Fitting a nanobody to a Sel1 repeat protein

How does a binder cover greasy side chains when charged ones lie all around them? That was the problem posed by this site on a Sel1 repeat protein from Chromatiaceae, a mostly helical surface where leucines and a tryptophan sat among acidic and basic residues. Covering nonpolar groups is generally favorable, but taking water away from a charge is costly unless a partner replaces it.

The target sequence: MPTIHFKTAMAITGFSRATLWRRIKDHPGTSETLGKPKGLRHTRIDLDSALAWAGLMLEDEDRALIPAADAGDAAAQLELGLLFLALTQPECAAHWLHLAAAQEDADAMQWLGKLSARGEGVEQDETKAIEWIKKAAEHGHVIARRQVAELGL

The starting nanobody, a VHH of 125 residues: EVQLLESGGGLVQPGGSLRLSCAASGRTSRIQAMGWFRQAPGKGREFVATIELIYGDAYYGDSVKGRFTISRDNSKNTAYLQMNSLRAEDTAVYYCAADRRGSAYAEPEEGYDYWGQGTQVTVSS

Predicted complex (target, then binder):
């Protein structure tokens, strides 16, 4: 029975902290806390329970992204972010894309540029979008390098 | 696994038009871009066009810009390449390709994870 961090459960369900704690209280045995003190960082939630609460029906390959992304796998974080874009949940997508970009994934940076320019899952911000495109180009992103060149950045 | 099936190739006169289709099946939720490459006899594969499937941003090779249009229909998991004003140098096998990452490598073929079998386009006077 795979478990995920509380923050990951928030990031795949879109639930508020309060809503997620209420679900845990209403469904005993769906969480565990490792170590002391109790809190968000130390509480892990049963993955299947979190998915059921959110009404997410994922194929096995897509479901497997979540434990890997929770464990810090940058490629899984990118792919999970793109899955949430395909599911039209851009706020969840932005969370995972930011984590992958923090690990220098150039594709995630380029996607964050697109999201920032469009205001999808993040506030629309052309300056931020340009900053993301420049970062992606610095990390070898081919399309981003062309965008930088074409715009004189 | 993703499978790509091309159709719409054939013989056409210079100045004519063709529309290629590429239907994706299998794990299509993981595809973020679809595109077309072509290979003329004795040449390497050349980038033709790609379309990013979430927002519909399209990118074209210089040799086809203004003559070819790529589009998609996400409800059918299909990309289309409308080829207008065809020339003899457009003669090639056209390959559909798909990319899981919305990739940094839209032009280099190494950025695509899945490939179709190819469809022949012949422009002959």
């Amino acid at each position: 029975m795979p478990t995920i961090h509380f923050k990951t459960a928030m990031a795949i369900t879109g639930f508020s902290r309060a809503t997620l704690w209420r679900r845990i209280k209403d469904h005993p045995g769906t969480s565990e806390t490792l170590g002391k003190p109790k809190g968000l960082r130390h509480t892990r939630i049963d993955l299947d329970s979190a998915l059921a609460w959110a009404g997410l029906m994922l194929e096995d390959e897509d479901r497997a992204l979540i434990p890997a992304a929770d464990a810090g796998d940058a490629a899984a974080q990118l792919e999970l972010g793109l899955l949430f874009l395909a599911l039209t949940q851009p706020e969840c997508a932005a969370h995972w894309l930011h984590l992958a970009a923090a690990q220098e994934d150039a594709d995630a940076m380029q996607w964050l540029g697109k999201l920032s320019a469009r205001g999808e899952g993040v506030e629309q911000d052309e300056t931020k979008a340009i900053e993301w495109i420049k970062k992606a180009a610095e990390h070898g992103h081919v399309i981003a390098r062309r965008q930088v060149a074409e715009l004189g950045l | 696994e993703v499978q790509l099936l091309e159709s719409g190739g054939g013989l056409v006169q210079p100045g004519g038009s063709l529309r290629l289709s590429c239907a994706a099946s299998g794990r299509t939720s993981r595809i973020q871009a679809m595109g077309w490459f072509r290979q003329a006899p004795g040449k390497g594969r050349e980038f033709v066009a790609t379309i990013e499937l979430i927002y519909g941003d399209a990118y074209y090779g210089d040799s086809v810009k203004g003559r070819f249009t790529i589009s998609r229909d996400n409800s059918k998991n299909t990309a289309y390449l409308q080829m207008n004003s065809l020339r003899a140098e457009d003669t090639a096998v056209y390959y559909c390709a798909a990319d899981r990452r919305g990739s940094a490598y839209a032009e280099p073929e190494e950025g695509y994870d899945y490939w179709g079998q190819g469809t022949q386009v012949t422009v002959s006077s």

Numbering ran sequentially along each chain, with no antibody scheme. All structures and outcomes were predicted computationally, not measured by experiment. Each variant was compared with the parent sequence, meaning the best design up to that point, and every mutation was in the nanobody.

The first variant, Tyr55 to Leu in CDR2 with Ala104 to Pro in CDR3, ranked far lower. Tyr55 had rested against the target's Trp111, Leu115, Arg118 and Glu120, while the backbone of Ala104 hydrogen-bonded to target Asp107, His141 and Val142. The variant could not be placed reliably on the target. Leucine offers less surface and proline lacks an amide hydrogen, so either could have been responsible.

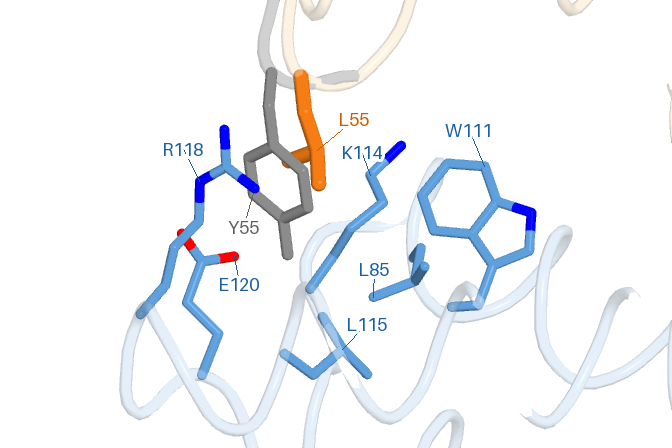
Tyr55 to Leu near target Trp111, Leu115 and Arg118, with the old side chain gray, the new one orange and target residues blue. Each close-up shows one of several predicted models, with close polar atoms joined by dashes; a bond that most other predictions lack is treated as absent in the text.

Tyr55 to Gly with Tyr105 to Trp was predicted to destabilize the complex severely. Glycine removed the ring at 55 altogether, and tryptophan enlarged a CDR3 residue that had touched the target's Val142. With no trustworthy binding geometry, the two effects could not be separated.

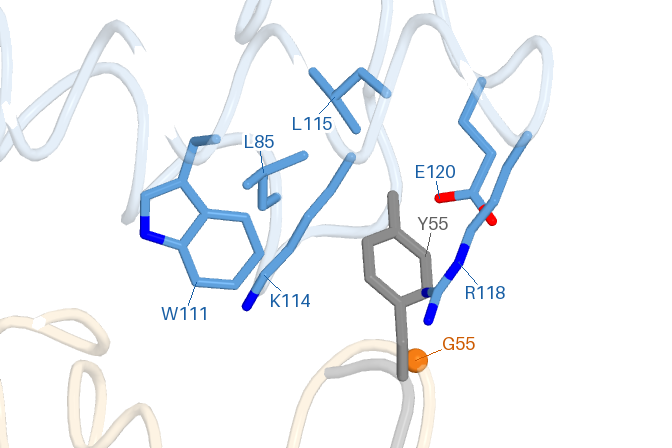
Tyr55 to Gly beside target Trp111, Leu115, Arg118 and Glu120.

With Arg100 to Leu in CDR3, computed binding went down. The arginine had formed salt bridges with the target's Glu61 and Glu79. The new complex was too uncertain to interpret, but leucine cannot pair with a carboxylate, which suggested that the charge mattered.

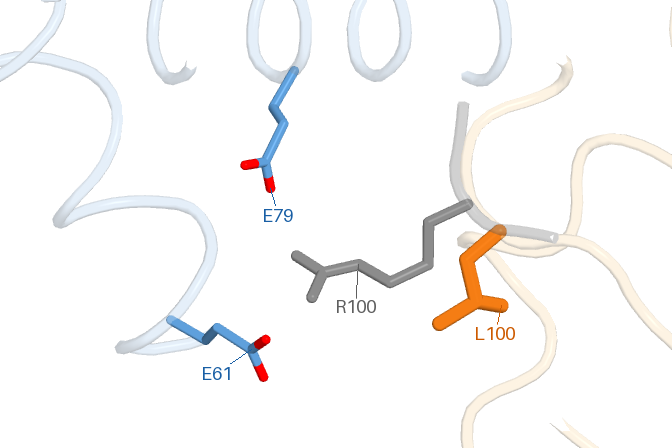
Arg100 to Leu with target Glu61 and Glu79.

Gly102 to Asp with Ser103 to Tyr, also in CDR3, ranked much lower. Both small residues had only grazed the target around Asp107 and His141, and the variant found no convincing placement. An acid near target Asp107 may have been repelled, or the larger side chains may have crowded the loop.

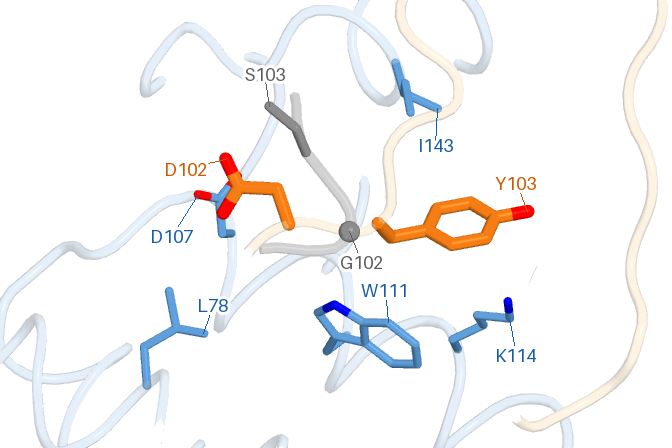
Gly102 to Asp and Ser103 to Tyr near target Asp107, Trp111 and Ile143.

Gln32 to Ile, in CDR1, was predicted to stabilize the complex. Glutamine had touched the target's Leu82, and isoleucine reached both Leu82 and Trp111. A branched hydrocarbon probably suited that nonpolar patch better than an amide, enough to outweigh losses elsewhere, including the salt bridge from nanobody Arg100 to target Glu79. This variant became the parent sequence.

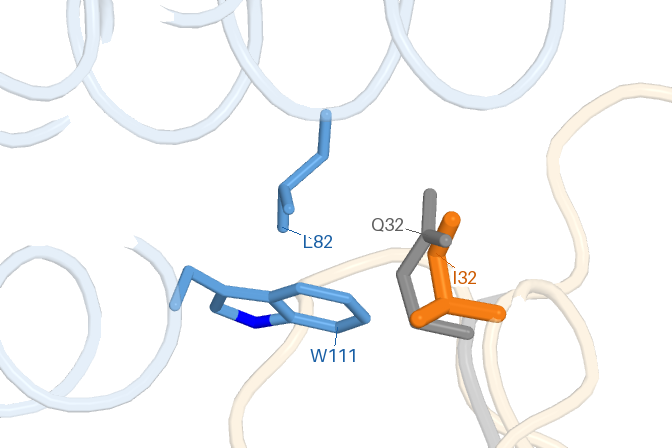
Gln32 to Ile beside target Leu82 and Trp111.

Tyr55 to Met with Asp57 to Tyr, both in CDR2, sent computed binding sharply down. Methionine kept most of the tyrosine's neighbors but lost target Glu120. Asp57 had paired with the target's Lys114 and Arg118, whereas Tyr57 merely lay against them. Losing those salt bridges was a plausible cost, although nanobody Ile54 also came away from target Trp111.

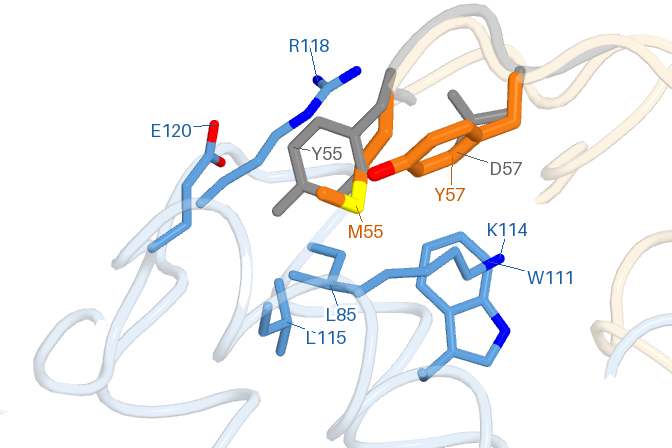
Tyr55 to Met and Asp57 to Tyr near target Trp111, Lys114 and Arg118.

Tyr55 to Phe ranked about level with the parent sequence, which was retained. Phenylalanine covered the same target residues: Trp111, Lys114, Leu115, Arg118 and Glu120. The hydroxyl therefore seemed dispensable here, with the ring supplying the packing.

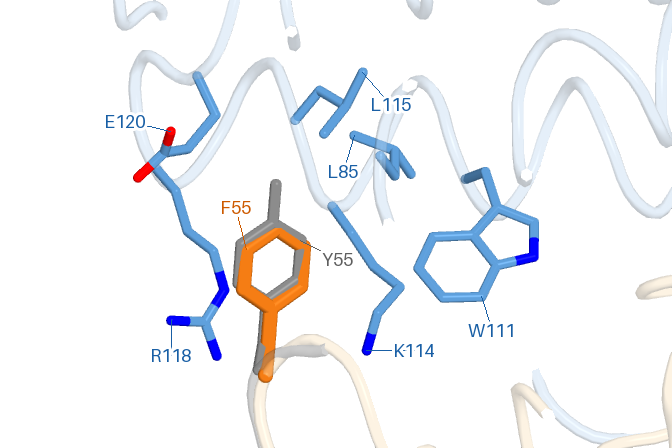
Tyr55 to Phe among target Trp111, Lys114, Leu115, Arg118 and Glu120.

Computed binding went up with Ser29 to Leu in CDR1 and Ser103 to Leu in CDR3. Each serine had scarcely reached the target. Leu29 now met the target's Leu83 and Leu87, while Leu103 lay against target Ile143 and made a backbone hydrogen bond to Asp107. Both plausibly buried more nonpolar surface, though neither was tested alone. The pair was carried forward.

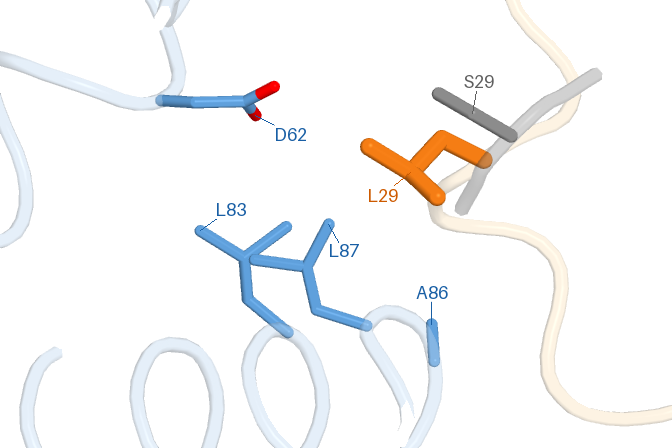
Ser29 to Leu near target Leu83, Ala86 and Leu87.

Leu53 to Thr in CDR2 with Pro108 to Glu in CDR3 ranked higher. Neither position held a lasting contact with the target before or after. Nanobody Glu52 gained packing against target Lys114, and Leu29 lost its contact with target Leu87, but these shifts did not explain the result. Both mutations entered the parent sequence.

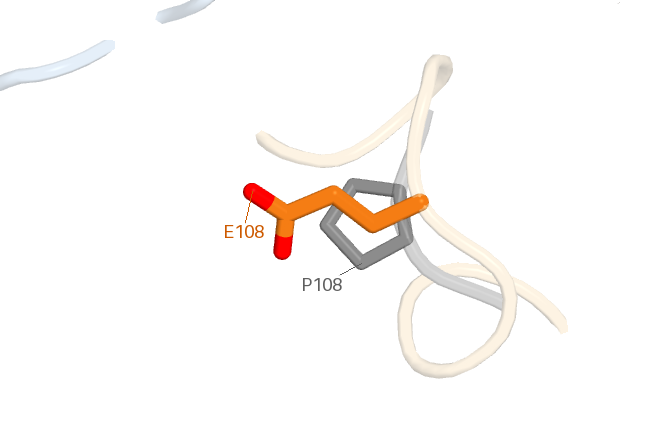
Pro108 to Glu, with no target residue close enough to be drawn.

Ile54 to Phe, in CDR2, left computed binding essentially unchanged. Both side chains sat against the target's Leu85, Ala86 and Trp111, so this patch apparently accepted either hydrophobic shape. The ring reached no new partner, and isoleucine stayed.

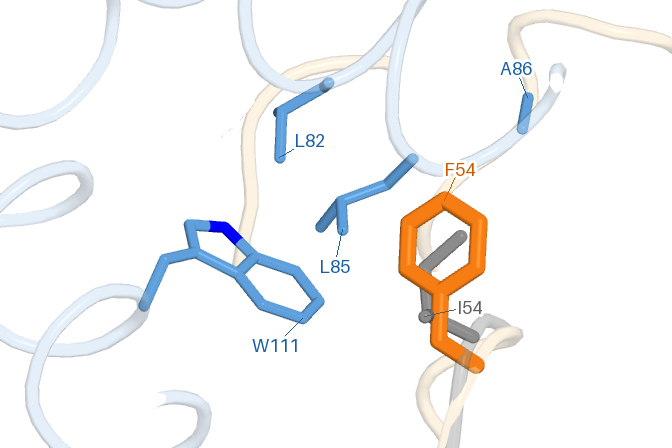
Ile54 to Phe against target Leu85, Ala86 and Trp111.

Tyr55 to Ile with Gly102 to Tyr was predicted to destabilize the complex greatly. Ile55 lost the target's Leu115 and Glu120, including a hydrogen bond that the tyrosine made to Glu120 in this parent. Tyr102 gained contact with target Leu78 and Asp107, but nanobody Ile32 left target Trp111 and Leu103 left target Ile143. The added bulk may have displaced useful packing nearby.

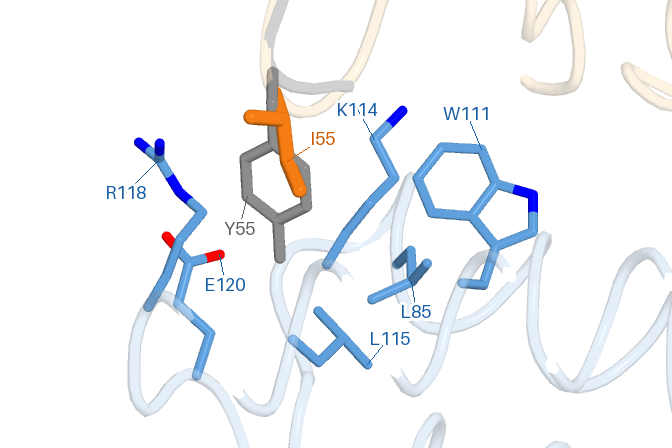
Tyr55 to Ile near target Trp111, Leu115 and Glu120.

Leu29 to Glu with Ile32 to Gln ranked far below the parent sequence. Leu29 had covered the target's Leu83 and Ala86, whereas glutamate only brushed target Glu59, another acid. Gln32 kept target Leu82 but lost Trp111, reversing the earlier gain. Both changes were consistent with a preference for nonpolar side chains along this part of CDR1.

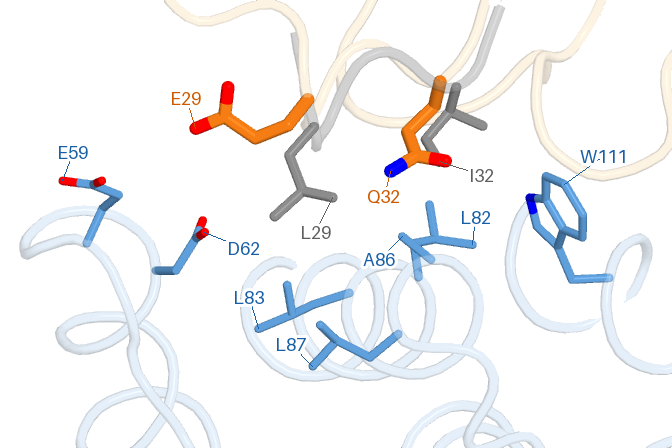
Leu29 to Glu and Ile32 to Gln near target Glu59, Leu82, Leu83 and Trp111.

For Ile54 to Glu with Asp57 to Asn, computed binding went down steeply. Glu54 gave up the target's Leu85, Ala86 and Trp111 and ended up near the like charge of target Glu120. Asn57, similar to aspartate in size but neutral, lost the salt bridges to target Lys114 and Arg118. Lost packing, repulsion and lost charge pairing could all have contributed.

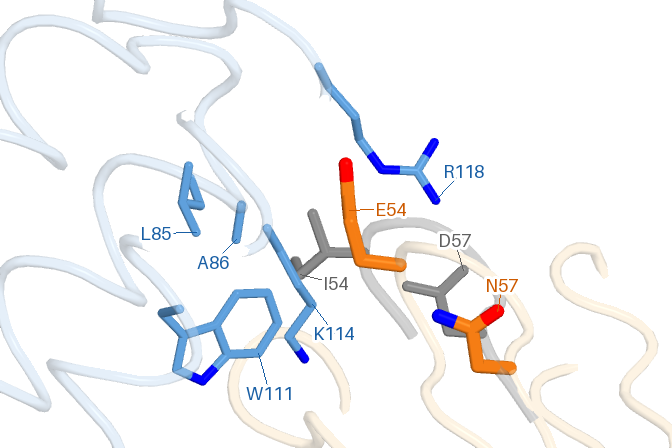
Ile54 to Glu and Asp57 to Asn near target Leu85, Trp111, Lys114 and Arg118.

Arg100 to Lys made no real difference to the ranking and was not adopted. Lysine preserved the salt bridge to the target's Glu61. Set beside the earlier leucine variant, this suggested that the position needed a positive charge more than arginine's particular shape.

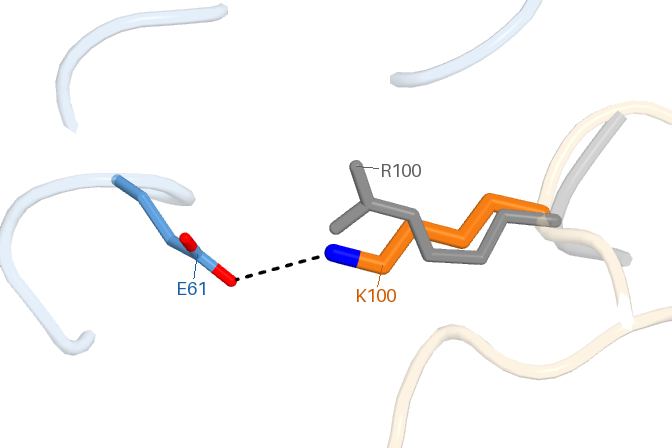
Arg100 to Lys facing target Glu61.

Leu103 to Lys with Glu107 to Ile, both in CDR3, was predicted to leave the complex about as stable. Lys103 exchanged contact with target Ile143 for salt bridges to target Asp105 and Asp107. The nanobody's Ile107 still touched target Val142 but lost the salt bridge to Arg146, and nanobody Ala104 lost hydrogen bonds to target His141 and Val142. Gains and losses may have cancelled, and the parent sequence stood.

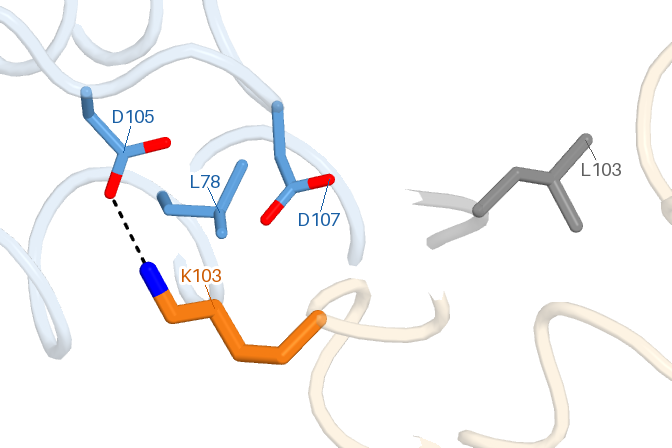
Leu103 to Lys near target Asp105 and Asp107, with the old binder laid onto the new pose.

Tyr55 to Asn with Tyr59 to His, both in CDR2, ranked much lower. Of the tyrosine's target partners, Asn55 kept only Trp111. His59 still touched target Ile143 but lacked the hydrogen bond to Lys114, and nanobody Glu52 lost packing on target Trp111 and Lys114. The shorter side chains seemed to loosen the whole loop's fit.

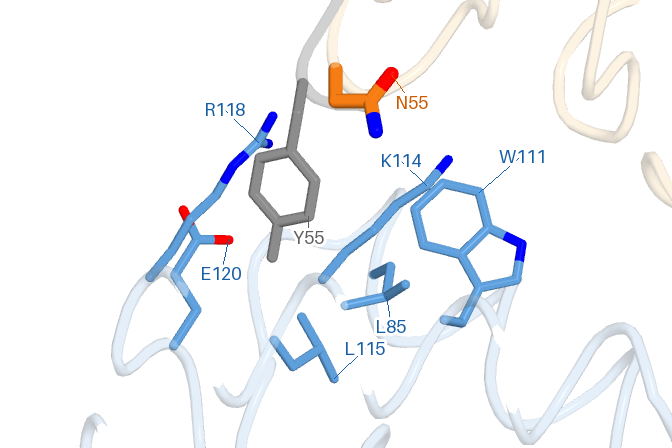
Tyr55 to Asn beside target Trp111, Lys114, Leu115 and Arg118.

Arg101 to Ile with Ala104 to Ile, in CDR3, lowered computed binding. Neither side chain at 101 made more than glancing contact with the target. Ile104 kept the backbone hydrogen bond to target Asp107 but lost those to His141 and Val142, and nanobody Leu103 came off target Ile143. A branched residue may have pushed this close-fitting backbone away, though removing a positive charge near target acids could also have mattered.

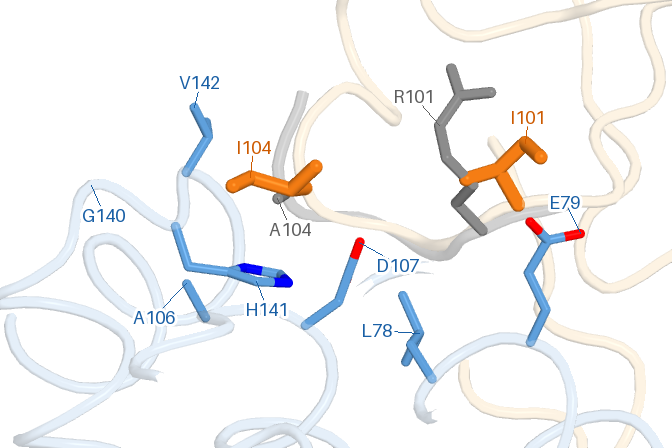
Ala104 to Ile and Arg101 to Ile near target Leu78, Asp107, His141 and Val142.

The best design overall carried Ser29 to Leu, Gln32 to Ile, Leu53 to Thr, Ser103 to Leu and Pro108 to Glu. It ranked far higher than the starting nanobody, and its interface was predicted with confidence.

Its sequence: EVQLLESGGGLVQPGGSLRLSCAASGRTLRIIAMGWFRQAPGKGREFVATIETIYGDAYYGDSVKGRFTISRDNSKNTAYLQMNSLRAEDTAVYYCAADRRGLAYAEEEEGYDYWGQGTQVTVSS

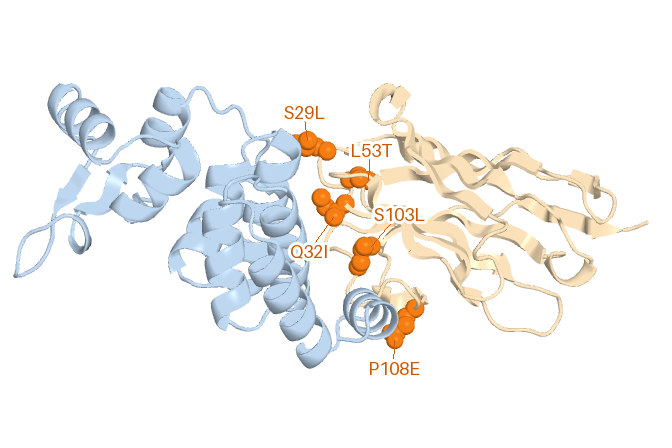
The whole final complex, with the target pale blue, the nanobody pale orange and side chains that differ from the start as orange spheres.

What did this target want? The predictions favored hydrophobic side chains at nanobody positions 29, 32 and 54, covering the target's stretch from Leu82 to Ala86 and its Trp111. They favored an aromatic ring at 55, where phenylalanine matched tyrosine, although every nonaromatic replacement came with a second mutation. In CDR3, they favored small residues at 102 and 104, again on evidence from paired mutations, while 103 accommodated leucine toward target Ile143 or lysine toward target acids.

Around that core, the favored charges were complementary. Arginine or lysine at nanobody 100 faced target Glu61, with nanobody Arg27 and Arg30 serving the same acidic edge, and nanobody Glu52 and Asp57 met the target's basic patch at Lys114 and Arg118. The predictions argued against acids at the hydrophobic positions, removing the charge at 57 or 100, giving up the ring at 55, and crowding the CDR3 backbone where it approached the target's His141 and Val142.